A phenylalanine on a helix, beside a small sheet flanked by acidic residues, is the most distinctive feature of this site. The target is a helix-turn-helix domain protein from Symmachiella, possibly just one domain of it, and the binder is a 78-residue minibinder.

Target: MKTYEFTLFIDGMTESTDEFANAMFEAGCDDGTCGSSCGRVFIAFDREADSFLEAVLSAISDVHRGGYQVWRIDEADQVTQSDIARRLSVSRQMVHQYVSGQRGPGDFPPPMSDTKSGQKLWSWGEVAEWLHVNNFLDEEIVEQSSIINVINSFLSIRREEGLKPQLVKTIRKAVLS

Starting binder: MSFLDSLLPFSRNPSNRQSPQIERDGDRIRLAAFGYFWVYENGEFHLEGKDPDPEPLDPKEEKRLERALRVARRLLER

Computed backbone of the complex, before any changes:
Amino acid sequence: MKTYEFTLFIDGMTESTDEFANAMFEAGCDDGTCGSSCGRVFIAFDREADSFLEAVLSAISDVHRGGYQVWRIDEADQVTQSDIARRLSVSRQMVHQYVSGQRGPGDFPPPMSDTKSGQKLWSWGEVAEWLHVNNFLDEEIVEQSSIINVINSFLSIRREEGLKPQLVKTIRKAVLS
Amino acid sequence: MSFLDSLLPFSRNPSNRQSPQIERDGDRIRLAAFGYFWVYENGEFHLEGKDPDPEPLDPKEEKRLERALRVARRLLER
């Protein structure tokens, strides 16, 4: 068993309360720390489990059993070169060398697109996969990124179904059938 | 002292100890845990207050407080 660190954001709240924290403790989340930041409520876990998937799924289940809804797992897929450097614990210069083709085999993933401010963003999932294929990153990190992305996609769709059910029904019929 | 003070309930057992909670307010982080209230400023936690006569932390509560402190420090890295 390993200890996995991850944070879940909670839907429908702007401030952590004693009621929320007590409900999480009673639901089996004594390995979680409740809090809020800038109007976002979270619970940050240090969960022992046999896999990252088991850790995250059991935590989501515990939160739901406590009467609260998970908004998303705290990891953005859209990253800057500085974010990539931080996640890899390398210099920004080294990341720039990968991006420019000066380091590695030269086929580093292109940015997703420019932001309106001209800032370039990459998909962490694509970057992690490229690093793994080129033996710079363990498969476990790529798997964790994939798990987070899939879960966050389902949670996002679930929220939109609650807000605009007819729109989602129409889109699902065309896209996922 | 006051007769009304002598009528306080004898069953003042804290059955529900305050679970750790973090609140971020700009560059300041507040942590409330087990009757203690901390603020994180300038790289350090400072005791801001406490409930009257808080019970000593047991080992499980100490572990949960250490986790909360670690989480608070991670929030400042963002």
């Amino acid at each position: 068993m390993k200890t996995y660190e991850f944070t879940l954001f909670i839907d429908g709240m702007t401030e952590s309360t004693d009621e929320f924290a007590n409900a999480m403790f009673e639901a089996g989340c004594d390995d979680g720390t409740c809090g809020s930041s800038c109007g976002r409520v979270f619970i940050a876990f240090d969960r022992e489990a046999d896999s990252f998937l088991e850790a995250v799924l059991s935590a989501i289940s515990d939160v739901h059993r406590g009467g609260y809804q998970v908004w998303r797992i705290d990891e953005a897929d859209q990253v800057t070169q500085s974010d990539i450097a931080r996640r890899l614990s390398v210099s920004r210069q080294m990341v720039h060398q990968y991006v420019s083709g000066q380091r590695g085999p030269g086929d580093f993933p292109p940015p997703m697109s420019d932001t309106k401010s001209g800032q370039k963003l990459w998909s962490w999932g694509e970057v992690a996969e490229w690093l793994h294929v080129n033996n710079f990153l363990d498969e476990e990190i790529v798997e964790q990124s994939s798990i987070i992305n899939v879960i966050n996609s389902f949670l996002s769709i679930r929220r939109e179904e609650g807000l605009k059910p007819q729109l989602v029904k129409t889109i699902r019929k065309a896209v996922l059938s | 002292m006051s007769f009304l003070d002598s009528l306080l309930p004898f069953s003042r057992n804290p059955s529900n100890r305050q679970s750790p909670q973090i609140e971020r307010d700009g560059d300041r982080i507040r942590l409330a845990a087990f009757g203690y209230f901390w603020v994180y400023e300038n790289g350090e936690f400072h005791l801001e207050g406490k409930d009257p006569d808080p019970e000593p932390l047991d080992p499980k509560e100490e572990k949960r407080l250490e986790r909360a402190l670690r989480v608070a420090r991670r929030l400042l890295e963002r």

All structures and binding effects here are computed, and none is measured.

That phenylalanine is the target's F25. The binder's first strand pairs with the target backbone at C34 and S36, while its second helix lies across the sheet, presenting arginines to the acids. Each step mutates the baseline, the best design so far.

## Step 1: R64E and R67K

The predicted interface after R64E and R67K is far less stable. In the baseline helix, R64 rests against the target's F25 and D30 and hydrogen bonds to the D30 backbone, while R67 lies along the target's D31 and D46. The mutant cannot be placed reliably, so its contacts are unknown. Glutamate beside these acids may be repelled, though lysine's shorter reach could also matter.

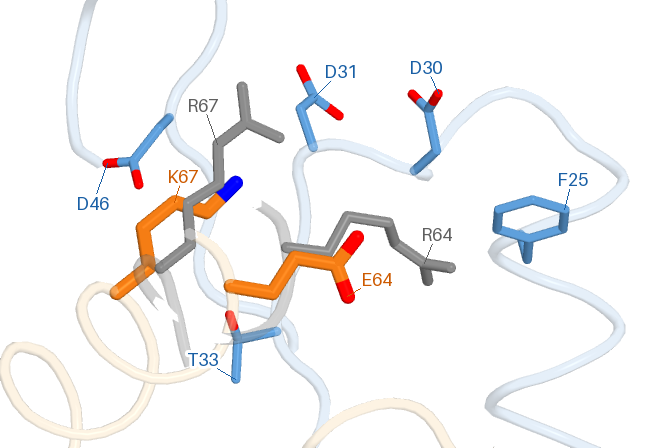
R64E and R67K near the target's F25, D30, D31 and D46, with old side chains gray, new ones orange and target residues blue. Dashes in these pictures mark polar contacts in a single prediction; the text counts only contacts that most of the models share.

## Step 2: Q21D and A68L

When Q21D and A68L are introduced, the modelled complex is weaker. On the first strand, Q21 hydrogen bonds to the target's S16, D18 and T17 backbone; the shorter, charged aspartate bonds to S36 instead. On the helix, L68 contacts the target's T33 and F42, where alanine only grazed T33. The binder shifts and its strand pairing rearranges, which probably outweighs the added packing.

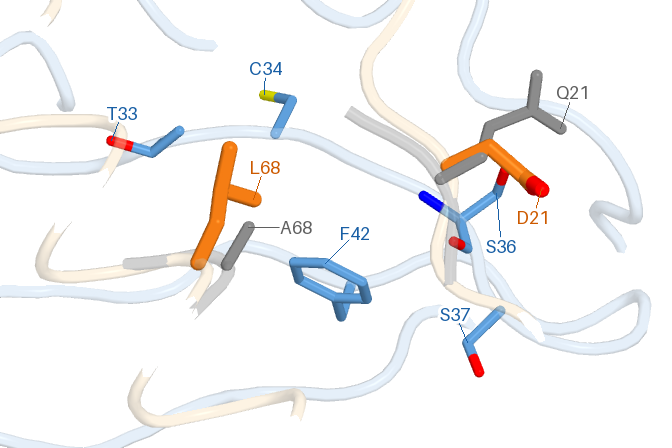
Q21D and A68L with the target's T33, S36 and F42, the old binder superposed on the new pose.

## Step 3: R64M and R74S

The binder with R64M and R74S is predicted to underperform the baseline. Methionine keeps only a glancing contact with the target's D30, giving up F25 and the backbone hydrogen bond. Further along the helix, serine loses R74's salt bridge to the target's E5, and the binder moves. Both mutations remove positive charge facing an acidic surface, a likely cause.

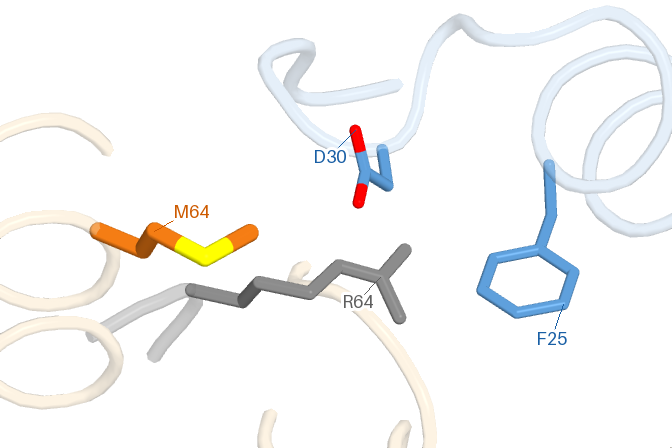
R64M beside the target's F25 and D30.

## Step 4: N13S and S19H

The interface after N13S and S19H is computed to be more stable, and both are carried forward. In the loop before the first strand, S19 only skims the target's A21, N22 and F25. Histidine sits against them and hydrogen bonds to N22, as suits a polar ring on a partly greasy patch. S13, also in a loop, merely brushes the target's D18, so H19 is the likelier contributor, though it is not tested alone. The gain comes despite the binder's K60 losing its salt bridge to the target's D30, and R64 its packing there.

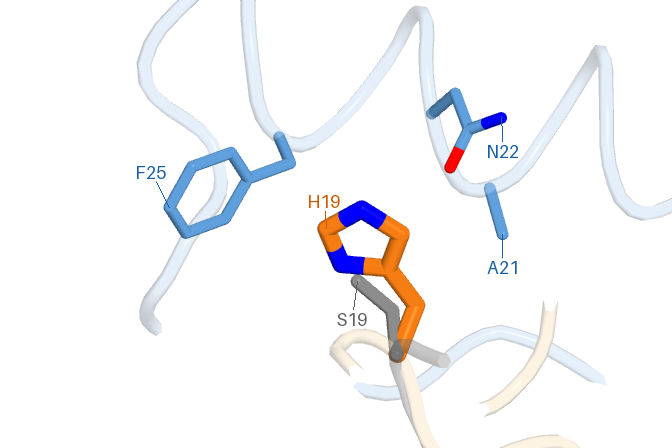
S19H with the target's A21, N22 and F25.

## Step 5: I22Q and L75N

With I22Q and L75N, the predicted complex is much weaker. Strand residue I22 contacts the target's T33 and F42 and pairs through its backbone with C34 and S36; helix residue L75 also covers F42. The mutant docks differently, with Q22 disengaged and N75 hydrogen bonded to the target's S37. Polar amides are presumably poor cover for this hydrophobic patch.

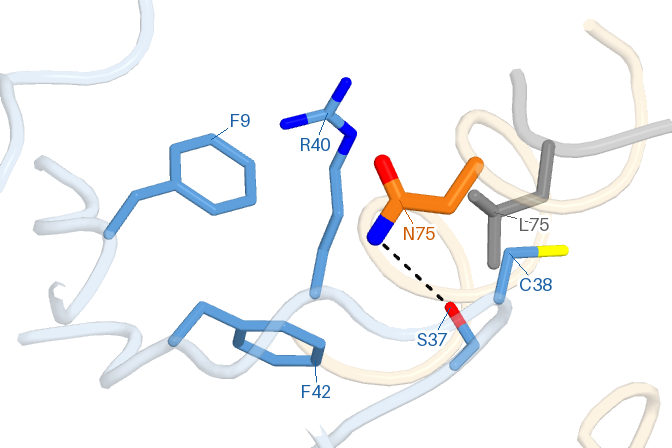
L75N with the target's S37, C38 and F42, the old binder superposed on the new pose.

## Step 6: A68E and R70W

The binder with A68E and R70W is expected to fall far below the baseline. E68 gains packing and a hydrogen bond with the target's T33, but tryptophan trades R70's salt bridge to D46 for a faint contact with E5. The helix loses a positive charge and gains a negative one, which probably sits badly with the target's acids.

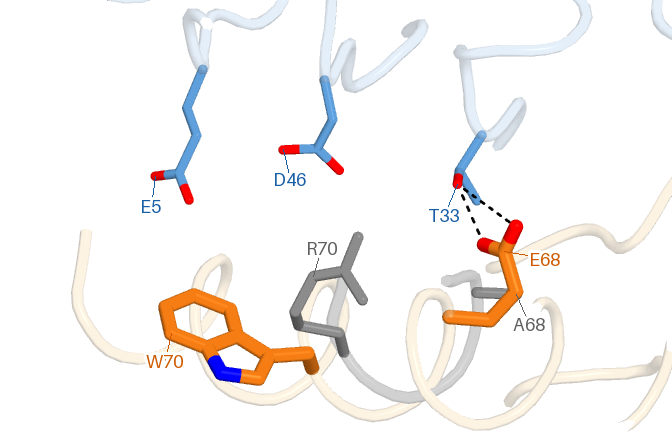
A68E and R70W near the target's E5, T33 and D46.

## Step 7: A68F and V71I

The modelled interface after A68F and V71I is far less stable. These helix positions face the target's sheet, A68 just reaching T33 and V71 seated against T33 and A44. No dependable placement emerges for the mutant. Both side chains grow, so crowding is a reasonable guess.

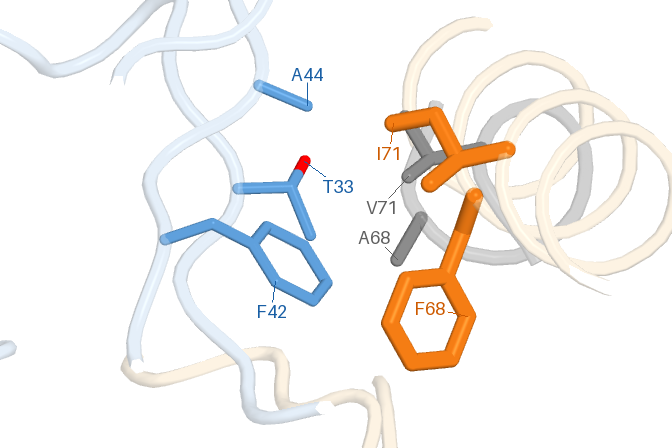
A68F and V71I with the target's T33, F42 and A44.

## Step 8: R64V and A68T

When R64V and A68T are introduced, the computed complex is weaker. The short valine loses R64's contact with the target's F25. Threonine makes fuller contact with T33, but the binder's R67 loses the salt bridge it makes to D46 in this baseline. Again, extra contact at position 68 apparently fails to offset losses nearby.

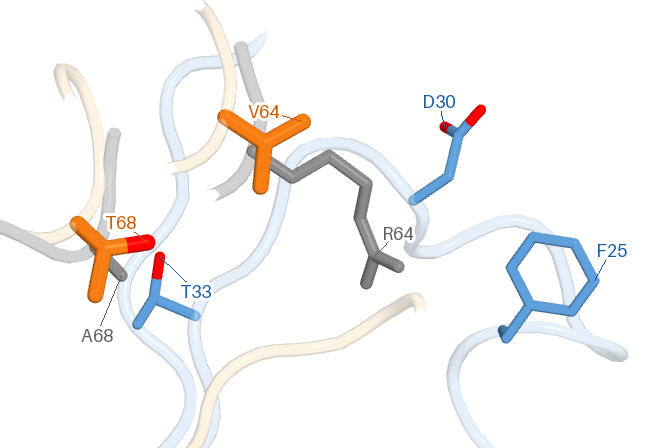
R64V and A68T near the target's F25, D30 and T33.

## Step 9: H19Y and V71S

The binder with H19Y and V71S is predicted to underperform the baseline by a wide margin. Tyrosine still covers the target's A21, N22 and F25, but lacks histidine's hydrogen bond. Serine only skims T33 and A44, where valine fitted closely. Lost hydrophobic packing may explain the drop, but the two effects cannot be separated.

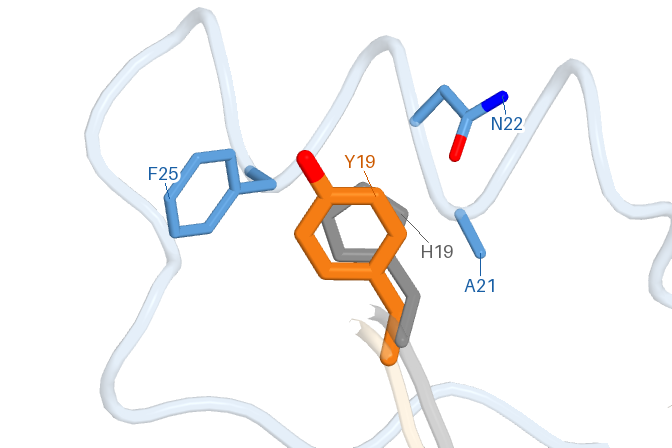
H19Y with the target's A21, N22 and F25.

## Step 10: Y36F and W38F

The predicted interface after Y36F and W38F is more stable, and both join the baseline. These positions, on the binder's third strand, make no persistent target contact before or after, so the contacts do not explain the gain. An effect on the binder's own packing is possible.

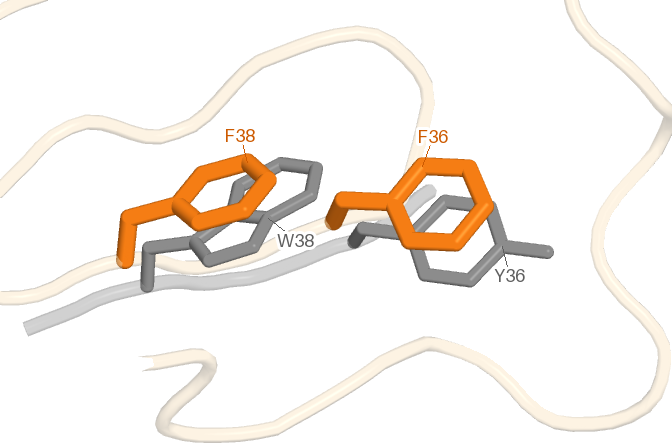
Y36F and W38F, with no target residue close enough to draw.

## Step 11: R17S and R67F

With R17S and R67F, the modelled complex is weaker. Loop residue 17 goes from no lasting contact to brushing the target's D18 and N22. F67 spreads over the target's E5, T33, A44, F45 and D46, but gives up arginine's salt bridge to D46 and hydrogen bond to the D30 backbone. The binder's R70 also loses its D46 bridge and H19 its N22 bond, although K60 regains D30. Broad packing seems a poor substitute for charge pairing here.

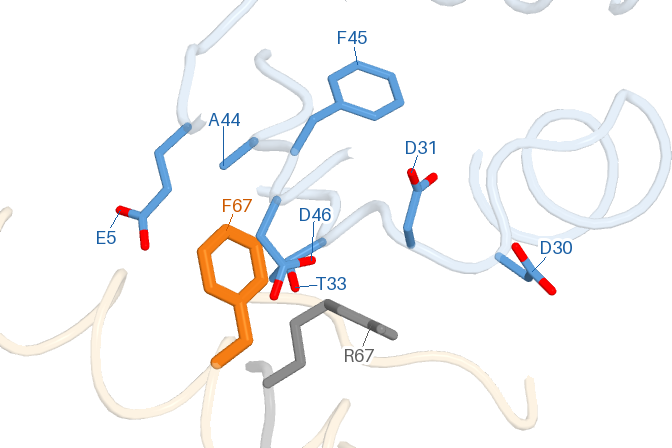
R67F among the target's E5, D30, T33, A44 and D46.

## Step 12: P20W and Q21K

The binder with P20W and Q21K is expected to do far worse than the baseline. Unlike the loop proline, W20 has a backbone NH, and it pairs with the target's C34. But lysine loses Q21's hydrogen bonds to the target's S16, T17 and D18, the binder shifts, and R64 leaves F25. As with aspartate, glutamine's polar network disappears, suggesting that its amide matters.

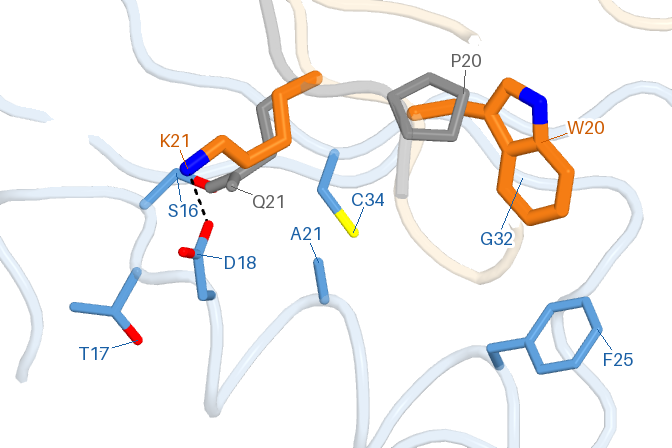
P20W and Q21K with the target's S16, T17, D18 and C34.

## Step 13: V71M and R74H

The computed interface after V71M and R74H is less stable. Methionine keeps the target's A44 but loses T33. Histidine, shorter and mostly neutral, cannot maintain R74's salt bridges to the target's E5 and D46. The binder's R70 picks up E5, apparently without making good the loss.

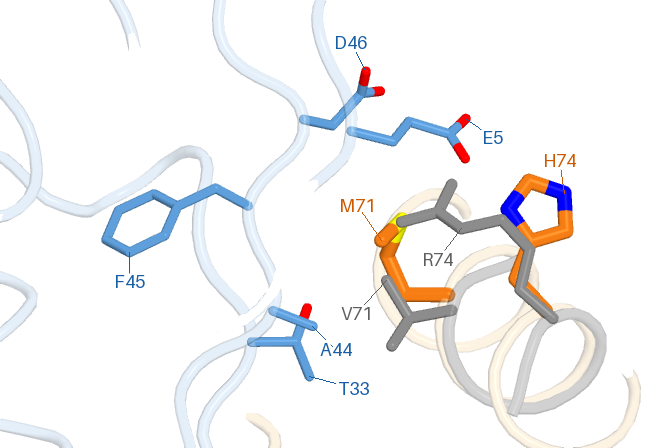
V71M and R74H with the target's E5, T33, A44 and D46.

## Step 14: I22L and L69F

When I22L and L69F are introduced, the predicted complex is tighter, and this becomes the baseline. Leucine keeps the contact with the target's T33 and the backbone pairing with C34 and S36, but loses F42. Helix position 69 has no sustained target contact as either residue. Nothing in these contacts accounts for the improvement.

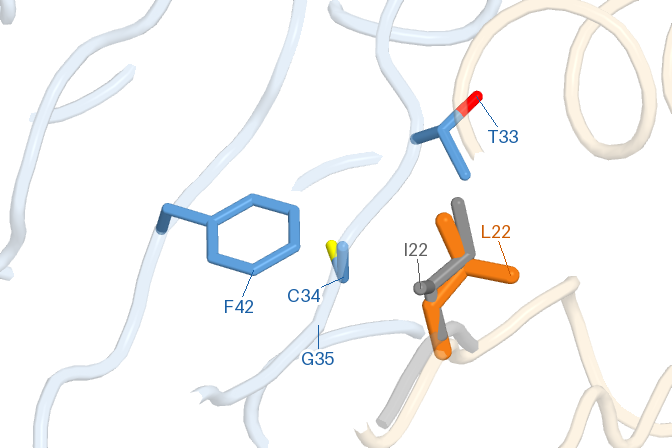
I22L with the target's T33, C34 and F42.

## Step 15: L22F and R67N

The binder with L22F and R67N is predicted to fall well short of the baseline, with a placement too uncertain to read. Phenylalanine may be too bulky where leucine meets the target's T33 beside the paired strands. Asparagine, short and uncharged, cannot reproduce R67's salt bridge to D46. Either could be responsible.

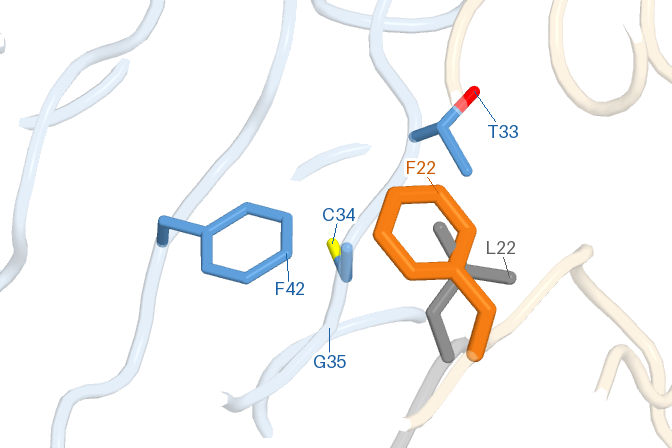
L22F with the target's T33, C34 and F42.

## Step 16: E23K and L75I

The modelled interface after E23K and L75I is about as stable as before, so neither is kept. On the first strand, E23 only grazes the target's S36, whereas lysine forms a salt bridge with E15. Isoleucine covers the target's F42 as leucine did. The new bridge may be too exposed to add much, or the mutations may offset each other.

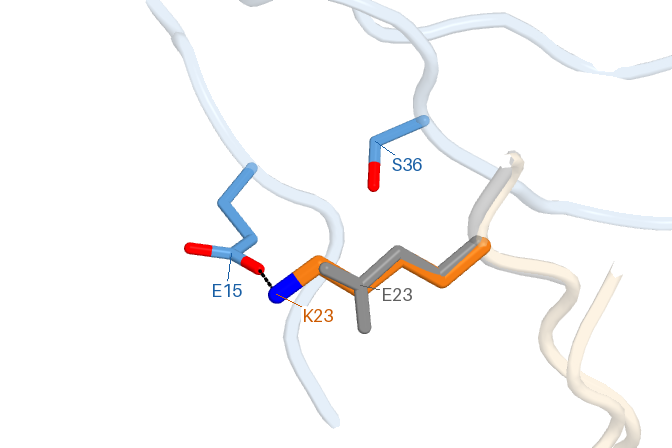
E23K with the target's E15 and S36.

## The resulting design

The best design comes from step 14 and carries N13S, S19H, I22L, Y36F, W38F and L69F. Its interface is confidently modelled, and its predicted binding is far better than the starting binder's.

Final binder: MSFLDSLLPFSRSPSNRQHPQLERDGDRIRLAAFGFFFVYENGEFHLEGKDPDPEPLDPKEEKRLERAFRVARRLLER

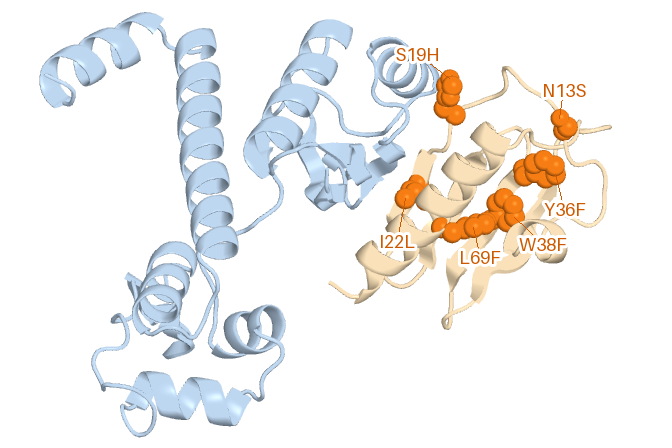
The final complex, target pale blue and binder pale orange, with side chains that differ from the start as orange spheres.

## What this target wants

Because mutations come in pairs, preferences at single positions remain inferences. The predictions favor a binder strand paired with the target's C34 and S36 through positions 22 and 24, with leucine or isoleucine at 22. They favor glutamine at binder position 21 for the target's S16, T17 and D18, and histidine at 19 against the target's A21, N22 and F25.

On the binder's helix, they favor arginine at 64 beside the target's F25, and at 67, 70 and 74 facing D46 and E5; the untested R78 pairs with the target's D74. The hydrophobic center appears best served by alanine at 68, valine at 71 over T33 and A44, and leucine or isoleucine at 75 over F42. The predictions argue against removing those arginines, adding acids to that helix face, crowding position 68, or making positions 22, 71 and 75 polar.